# Stepwise mutation of an antibody Fv against a bacterial NUDIX hydrolase

Target, a bacterial NUDIX hydrolase (residues unprefixed): MSIPLQTLRDLQSPFYRVGVKAMVFDDVRRLLVIYGKRGFPELPGGGWEHGETLEACLQRELQEEIGVRAKTISPIRFTFQAQTIRGWYALRLVVEVQLESLDFTFGDGMTAAKFVTKEEFLRLSYDDPADAAITACAEQIWN

Starting Fv (heavy chain H: and light chain L:, each numbered sequentially): VH: EVQLQQSGPELVKPGASVKISCKASGYTFLYRTMNWVKQSHGKSLEWIGNILPSNGYTSYNQKFKGKATLTVDKSSTTAYMELRSLTSEDSAVYYCTRAGNALNDLDYWGQGTTLTVSS VL: DIVMTQSHKFMSTSVGDRVSITCKASQDIRNFLAWYQQKPGQSPKLLIYSASQRFTGVPDRFTGSGSGTDFTFTISSVQAEDLAVYYCQQYYSDPSTFGGGTKLEIK

Co-folded model of the target and the binder:
């Protein structure tokens, strides 16, 4: 470990944590959202760790969160920025994914998954605006 | 502490309208749907619909479309339900209730507002 | 609409007994099911969400199980204060729907 976390936080702006998020659709174009015990709905995926390819990051997160693997992973479709409640800036890279299976085994604090319509997506509950940033991307998700 | 305080009981004539309020406190009002539930005497609970305060988007049980209208006032963190063209079948206790952390379970409930429509 | 059926409107029990209340969905709702307790003159209270997860502050004697279409709510050792009506609710698809309720009574 060559750079402590405190030093990274003190870097001159802009500094972004990078994450990869998956759009998984069913046959009628409903989007998969997942839920944690304390969390609100989110796309599968998570932080991109040093030394990972994008595919490796996504396969790791899918395995950790819902116990499945991606069959196909698209190029990056779009990006969006968010700010976490702790003040971190995050850059989310969004890809489209087909899963090998929908027989989920939840882990890493996840408890449920649901395919939602665009209308349902726009009504998802959140605790704060940082968690809700993805809903502003609804047109990019469904177009 | 999450609290949902509803307006008091209503006694109204058939054909009138009523607007029930639900004042929310103890959480971030904007990003949790507010749900409304009807309980007729001796009967089960019926979901009427919900509203997400941040964007005003609603979903209604088809049974209550045209009967109920859901709105919010963001500045006062208050949700409202208007019931119109009242009949005796609308006499019930009405609850506001908040969507929970996951999956739209209903984790905190108002005290209920009793509506009586005189025949 | 998804119909939620609680086959028993009333159940009689004694303090200390184990009691189970069932709820059946007319179609697969995965684990998107909650259980509520309503005591006389009170609002419903959330006990169980996601079929089996206890809400904050709910005693361990209350448990939920099942997935898909068949769900069970169990009180492992009934206490006097558990006398209430118990409702199941699906929130898998709109409109959200409730079971007809099961009133728990002491013999």
């Amino acid at each position: 470990m060559s750079i402590p976390l405190q030093t990274l936080r003190d870097l001159q702006s802009p500094f972004y944590r990078v994450g990869v998020k998956a759009m998984v659709f069913d046959d009628v174009r409903r989007l998969l959202v997942i839920y944690g015990k304390r969390g609100f709905p989110e796309l599968p995926g998570g932080g991109w760790e040093h030394g990972e390819t994008l595919e490796a990051c996504l396969q790791r997160e899918l395995q950790e969160e819902i116990g499945v693997r991606a069959k196909t992973i698209s190029p990056i479709r779009f990006t969006f920025q968010a700010q976490t409640i702790r003040g971190w800036y995050a850059l989310r890279l969004v890809v489209e994914v087909q899963l090998e299976s929908l027989d989920f085994t939840f882990g890493d604090g996840m408890t449920a998954a649901k395919f939602v319509t665009k209308e349902e997506f726009l009504r998802l509950s959140y605790d704060d605006p940082a968690d809700a940033a993805i809903t502003a991307c609804a047109e990019q998700i469904w177009n | 502490e999450v609290q949902l305080q509803q307006s008091g009981p209503e006694l109204v004539k058939p054909g009138a309208s009523v607007k029930i309020s639900c004042k929310a406190s103890g959480y971030t009002f904007l990003y949790r749907t507010m749900n409304w539930v009807k309980q007729s005497h001796g009967k089960s609970l019926e979901w009427i619909g919900n509203i997400l305060p941040s964007n005003g988007y609603t979903s209604y049980n088809q049974k209550f479309k045209g009967k109920a209208t859901l709105t919010v006032d963001k500045s006062s963190t208050t949700a409202y339900m208007e019931l119109r063209s009242l009949t005796s079948e609308d006499s019930a206790v009405y609850y506001c209730t908040r969507a929970g952390n996951a999956l739209n379970d209903l984790d905190y409930w108002g005290q209920g507002t009793t509506l009586t429509v005189s025949s | 609409d998804i119909v939620m059926t609680q086959s028993h409107k009333f159940m009689s029990t004694s303090v200390g007994d184990r009691v189970s209340i069932t709820c059946k969905a007319s179609q697969d709702i995965r684990n998107f099911l909650a259980w509520y307790q309503q005591k006389p003159g009170q609002s419903p209270k959330l006990l169980i969400y996601s079929a089996s997860q206890r809400f904050t502050g709910v005693p361990d004697r209350f448990t939920g199980s099942g997935s898909g279409t068949d769900f069970t709510f169990t009180i492992s050792s009934v206490q006097a204060e558990d006398l209430a009506v118990y409702y199941c609710q699906q929130y898998y698809s709109d409109p959200s729907t409730f079971g007809g309720g099961t009133k728990l009574e002491i013999k």

All structures and effects on binding were predicted computationally, so they are plausible estimates rather than measurements.

## Step 1: L:Y92N

Given L:Y92N, binding to the target was predicted to drop. Both residues at this CDR-L3 position hydrogen-bonded to K114 through their backbone, and the variant added a contact between H:N101 and F40. The contacts did not explain the decline, and the starting Fv remained the current lead.

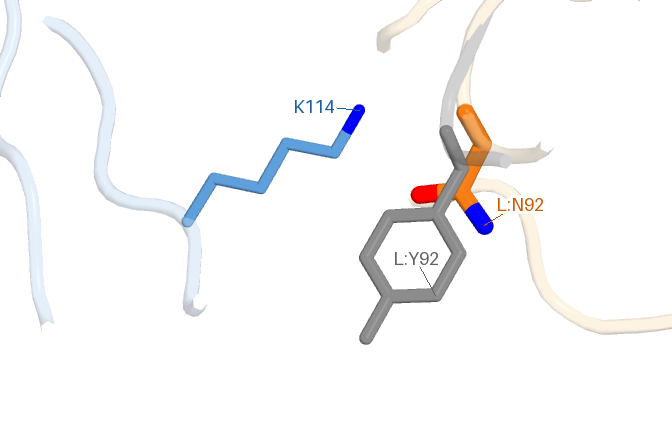
L:Y92N beside target K114, with the old side chain in gray, the new one in orange and the target in blue. The close-ups each come from a single predicted structure, whose polar contacts are dashed; only those that persist from model to model count as bonds in the text.

## Step 2: H:L52I

When H:L52I was assessed, the binder was predicted to underperform the current lead by far. The CDR-H2 leucine had rested against R123, whereas the variant could not be placed reliably on the target. Branching next to the backbone may have suited this site poorly.

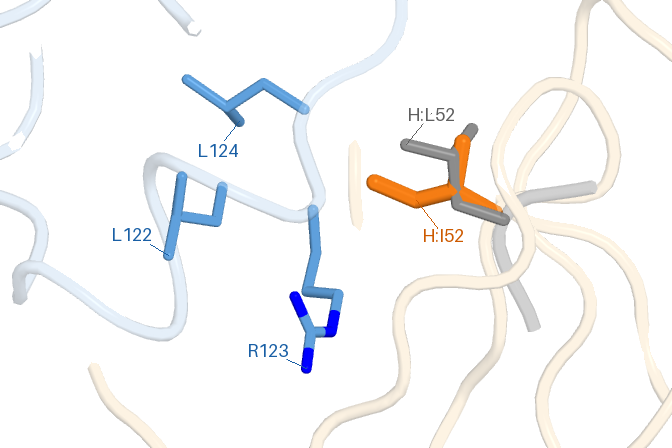
H:L52I with target L122, R123 and L124.

## Step 3: H:S54R and L:S93T

Together, H:S54R and L:S93T strengthened predicted binding, and both were carried forward. In CDR-H2, H:S54 had made no persistent contact, while the longer arginine hydrogen-bonded to the helical residue T135. In CDR-L3, threonine only grazed K114, as serine had. Elsewhere, H:R32 shifted from F40 to S125 and H:L103 reached P41. The new hydrogen bond offered a possible explanation, but neither mutation was tested alone.

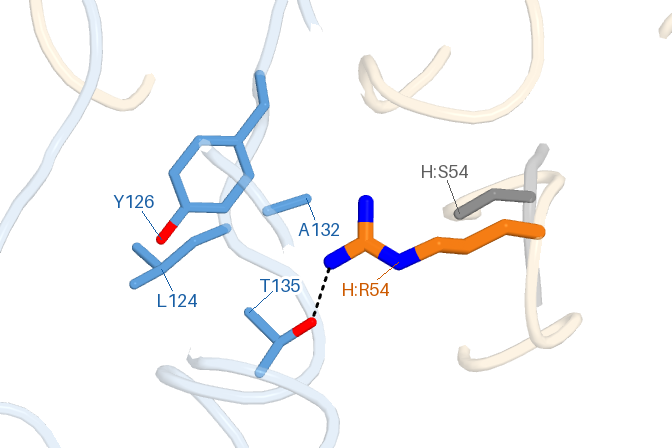
H:S54R with target L124, Y126, A132 and T135.

## Step 4: H:L103F

With H:L103F, modelled binding held about steady versus the current lead. The CDR-H3 leucine had touched Y35, P41 and K114; phenylalanine exchanged P41 for V33 and L124. Its neighbour H:A102 moved from Y35 to P41 and formed a main-chain hydrogen bond with G39. Gains and losses apparently balanced, and leucine was retained.

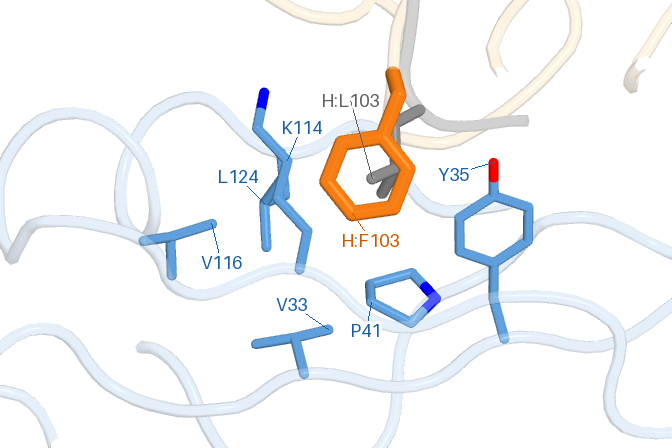
H:L103F among target V33, Y35, P41, K114, V116 and L124.

## Step 5: H:R32N and H:T58K

The computed interaction of the variant carrying H:R32N and H:T58K lost much strength against the current lead. In CDR-H1, H:R32 had contacted S125 and formed a salt bridge with D127, while H:T58 in CDR-H2 had only brushed R123. No dependable complex emerged. Neutral asparagine could not supply the salt bridge, although the lysine may also have contributed.

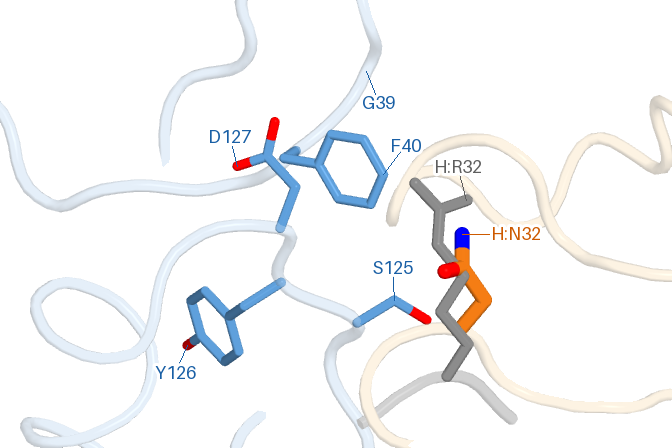
H:R32N with target G39, F40, S125, Y126 and D127.

## Step 6: H:R32L and H:L103Y

For H:R32L with H:L103Y, predicted binding went down sharply. The pair removed the charge facing D127 and put a larger, more polar side chain where H:L103 had met Y35, P41 and K114. The binding geometry became uncertain, and the two effects could not be separated.

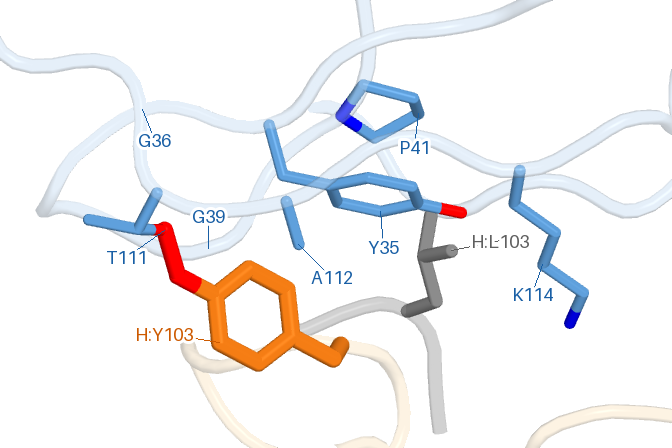
H:L103Y with nearby target residues, including Y35, P41 and K114.

## Step 7: L:F32V

Given L:F32V, modelled binding dropped steeply. The CDR-L1 phenylalanine had lain against the strand residues Y35, A112 and K114, but valine merely skimmed A113. It was probably too short to cover this surface, and new CDR-H3 contacts with R38, P41 and L124 did not compensate.

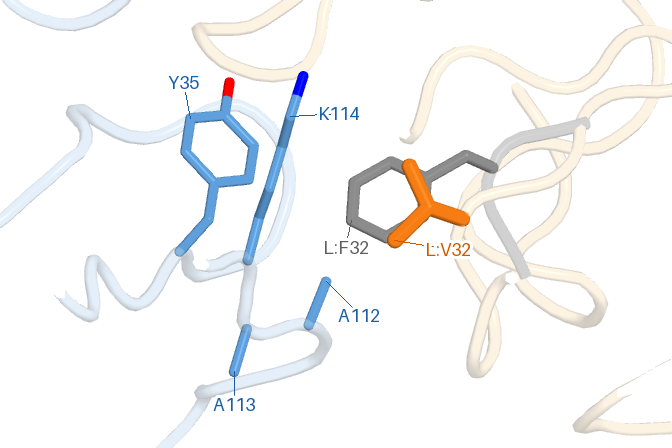
L:F32V facing target Y35, A112, A113 and K114.

## Step 8: H:R32H

Assessed with H:R32H, the binder fell far short of the current lead in predicted binding. No trustworthy arrangement replaced the one in which arginine engaged S125 and D127. Because histidine is shorter and mostly uncharged, this single mutation suggested a need for arginine's reach and charge.

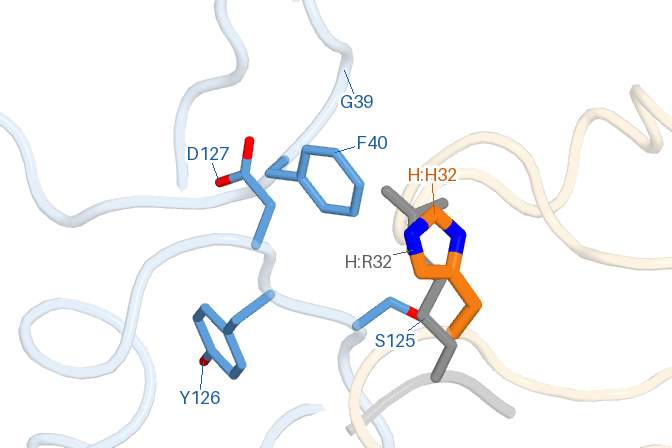
H:R32H with target G39, F40, S125, Y126 and D127.

## Step 9: L:D94E

L:D94E strengthened computed binding and joined the current lead. This CDR-L3 position kept its salt bridge with R123, although glutamate also approached the similarly charged E120. The extra methylene may have improved the bridge's geometry enough to outweigh any repulsion.

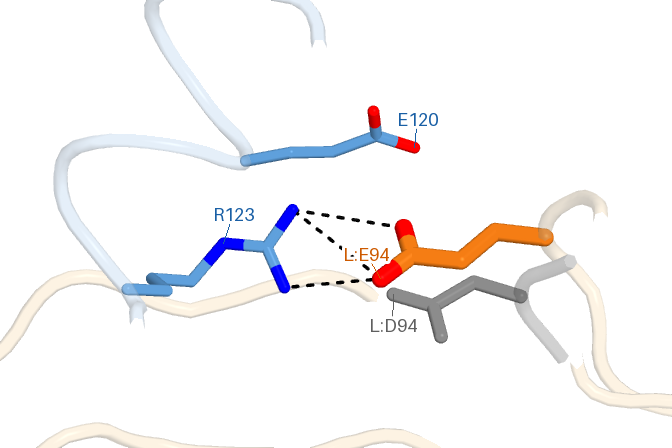
L:D94E near target E120 and R123.

## Step 10: H:L52E

With H:L52E, predicted binding deteriorated greatly versus the current lead. Although leucine had leaned on the positive R123, an acid here left the Fv without a reliable placement. The site seemed to call for nonpolar contact, perhaps because partly burying a carboxylate is costly.

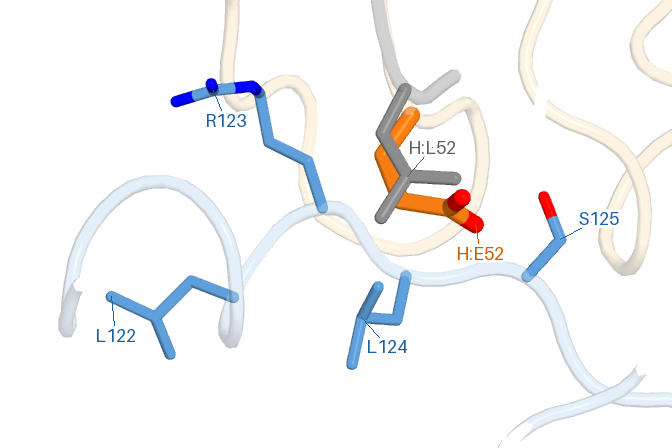
H:L52E with target L122, R123, L124 and S125.

## Step 11: H:L52F

The modelled interaction of the H:L52F variant was far weaker than that of the current lead. The ring kept R123 and added L124 and Y126. However, H:Y31 lost A132, and H:L103 left Y35 and P41 for R123 and L124. The added bulk appeared to gain local contact by disturbing other loops.

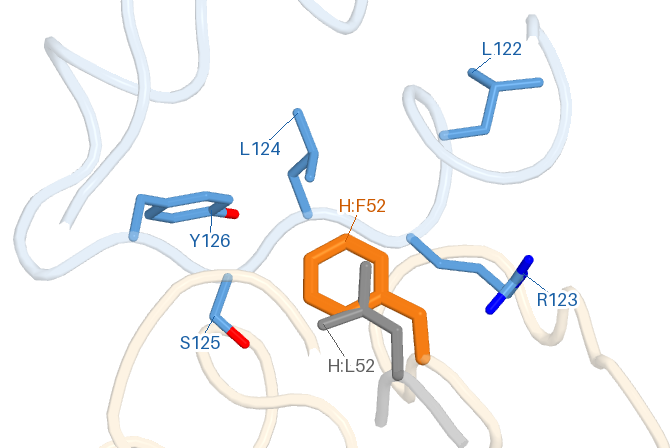
H:L52F along target L122 through Y126.

## Step 12: H:Y57E

For H:Y57E, expected binding went down markedly. The CDR-H2 tyrosine had covered the helical residues L122 and R123, whereas glutamate kept only R123, and H:L103 also lost P41. A charged group was presumably a poor partner for the hydrophobic L122.

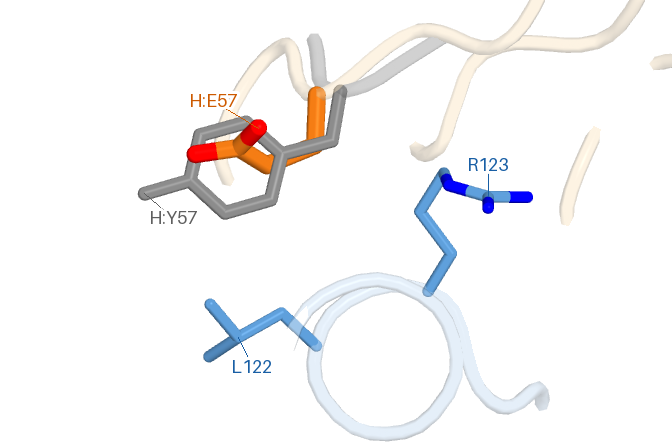
H:Y57E beside target L122 and R123.

## Step 13: L:F32A

Given L:F32A, predicted binding fell heavily. In the current lead, the ring spanned A112, A113 and K114; alanine made no lasting contact. A new hydrogen bond from L:R30 to the backbone of target L102 did not offset this. As with valine, lost coverage of the strand was the likely cause.

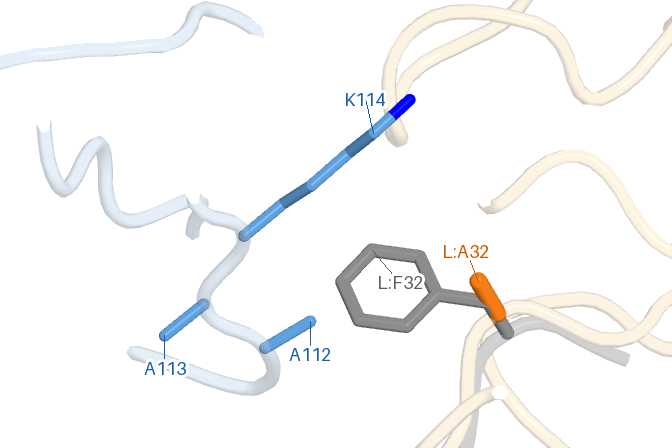
L:F32A facing target A112, A113 and K114.

## Step 14: H:Y57I

When H:Y57I was assessed, the binder was predicted to perform much like the current lead. Isoleucine preserved contact with both L122 and R123. Set beside the glutamate result, this suggested that hydrophobic surface mattered more than the ring or hydroxyl. Tyrosine was retained.

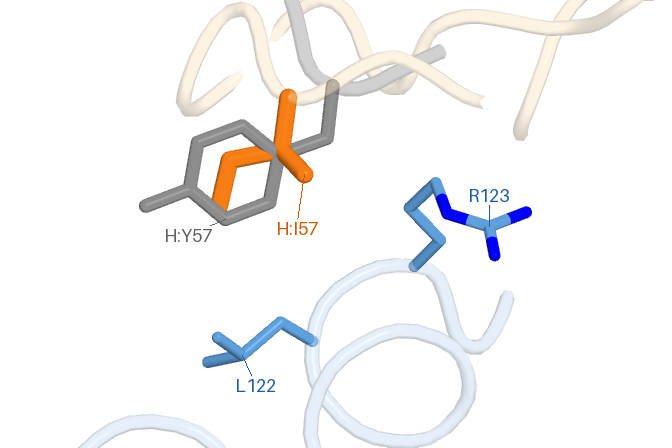
H:Y57I beside target L122 and R123.

## Step 15: H:L52M

H:L52M strengthened modelled binding and was carried forward. Methionine lay against R123 as leucine had, while H:R54 gained a hydrogen bond to the L124 backbone and H:L103 lost P41. A flexible, unbranched, nonpolar chain may have let CDR-H2 settle in a way that isoleucine, glutamate and phenylalanine did not.

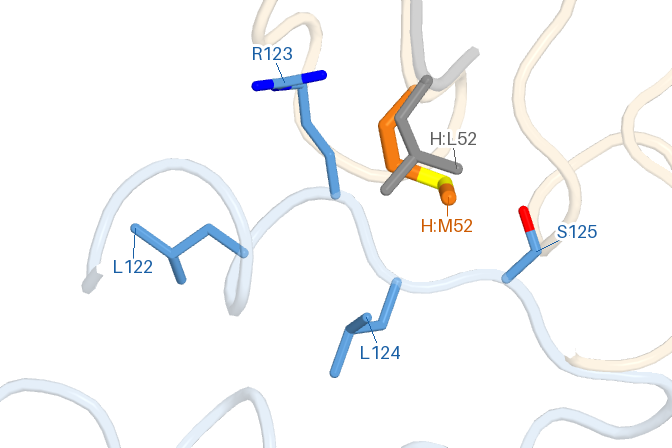
H:L52M with target L122, R123, L124 and S125.

## Step 16: H:N55I and H:A102T

With H:N55I and H:A102T, computed binding deteriorated severely versus the current lead. In CDR-H2, isoleucine still touched L122 but could not make asparagine's hydrogen bond to its backbone. In CDR-H3, alanine had fitted against Y35, F40 and P41, while threonine kept only Y35. H:T33 gained a hydrogen bond to the R123 backbone, but H:Y31 lost P129, and H:R32 lost both S125 and the D127 salt bridge. The interface appeared to have shifted, and either mutation could have been responsible.

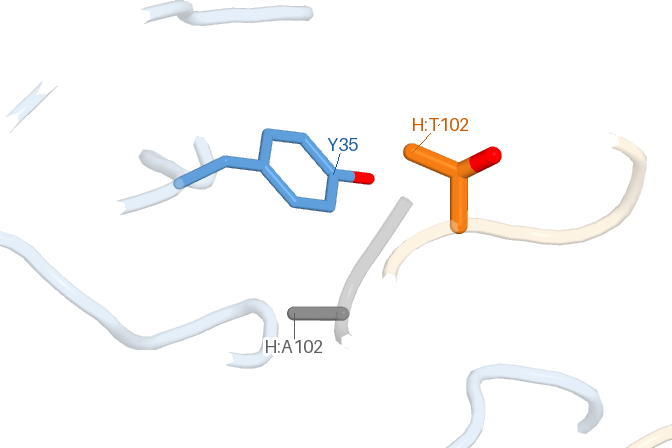
H:A102T beside target Y35, with the previous binder superposed on the new pose.

## Step 17: L:Y92F and L:T93R

The predicted interaction of the variant carrying L:Y92F and L:T93R kept roughly the strength of the current lead. Phenylalanine preserved tyrosine's packing and backbone hydrogen bond with K114. Arginine, replacing a threonine that scarcely reached K114, hydrogen-bonded to the F115 backbone but neared the positive target residue R30. These effects may have cancelled, and neither mutation was kept.

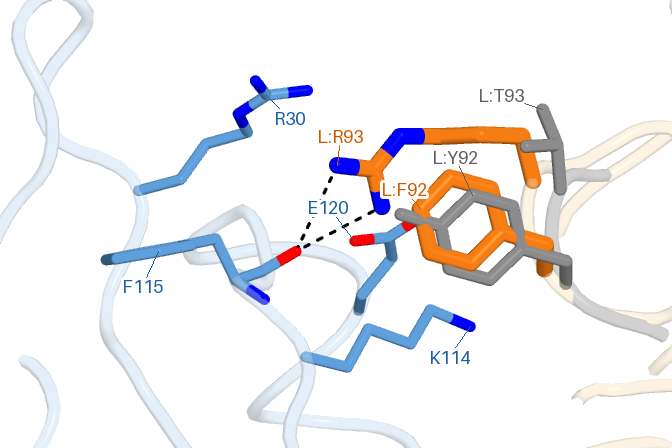
L:Y92F and L:T93R with target R30, K114, F115 and E120.

## The combined design: H:L52M, H:S54R, L:S93T and L:D94E

The best design came from step 15. It had a confidently modelled interface and was predicted to bind far better than the starting Fv.

Final sequence: VH: EVQLQQSGPELVKPGASVKISCKASGYTFLYRTMNWVKQSHGKSLEWIGNIMPRNGYTSYNQKFKGKATLTVDKSSTTAYMELRSLTSEDSAVYYCTRAGNALNDLDYWGQGTTLTVSS VL: DIVMTQSHKFMSTSVGDRVSITCKASQDIRNFLAWYQQKPGQSPKLLIYSASQRFTGVPDRFTGSGSGTDFTFTISSVQAEDLAVYYCQQYYTEPSTFGGGTKLEIK

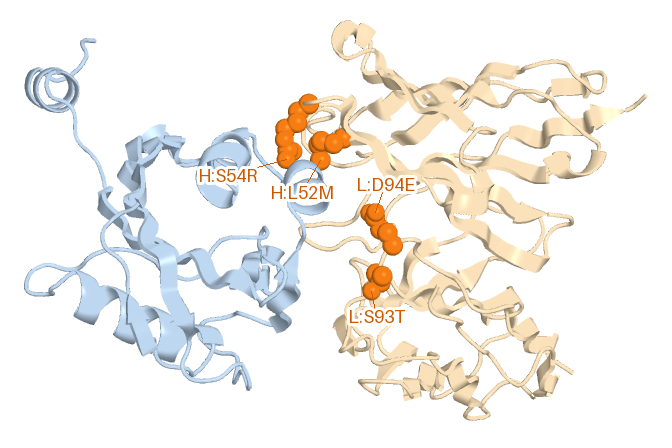
The whole final complex, with the target in pale blue, the binder in pale orange and side chains that differ from the start as orange spheres.

## What the predictions favored

The predictions favored surrounding target R123 with a flexible nonpolar residue at H:52, preferably methionine, a hydrophobic residue at H:57 that also reached L122, and glutamate at L:94 for the salt bridge. In the best design, H:R54 and H:N55 hydrogen-bonded to the neighbouring target backbone, though neither contribution was isolated.

Along the adjoining target loop, they favored arginine at H:32 opposite D127, flanked by the untested H:Y31 and H:T33, which bonded to Y126 and S125. They preferred phenylalanine at L:32 over the strand bearing K114. Near Y35, alanine fitted at H:102, and either leucine or phenylalanine served at H:103.

The changes to avoid, by these predictions, were replacing H:R32, shrinking L:F32, putting asparagine at L:92, and placing a beta-branched or aromatic residue at H:52. Glutamate at H:52 or H:57 was also strongly disfavored, despite the nearby positive charge of R123.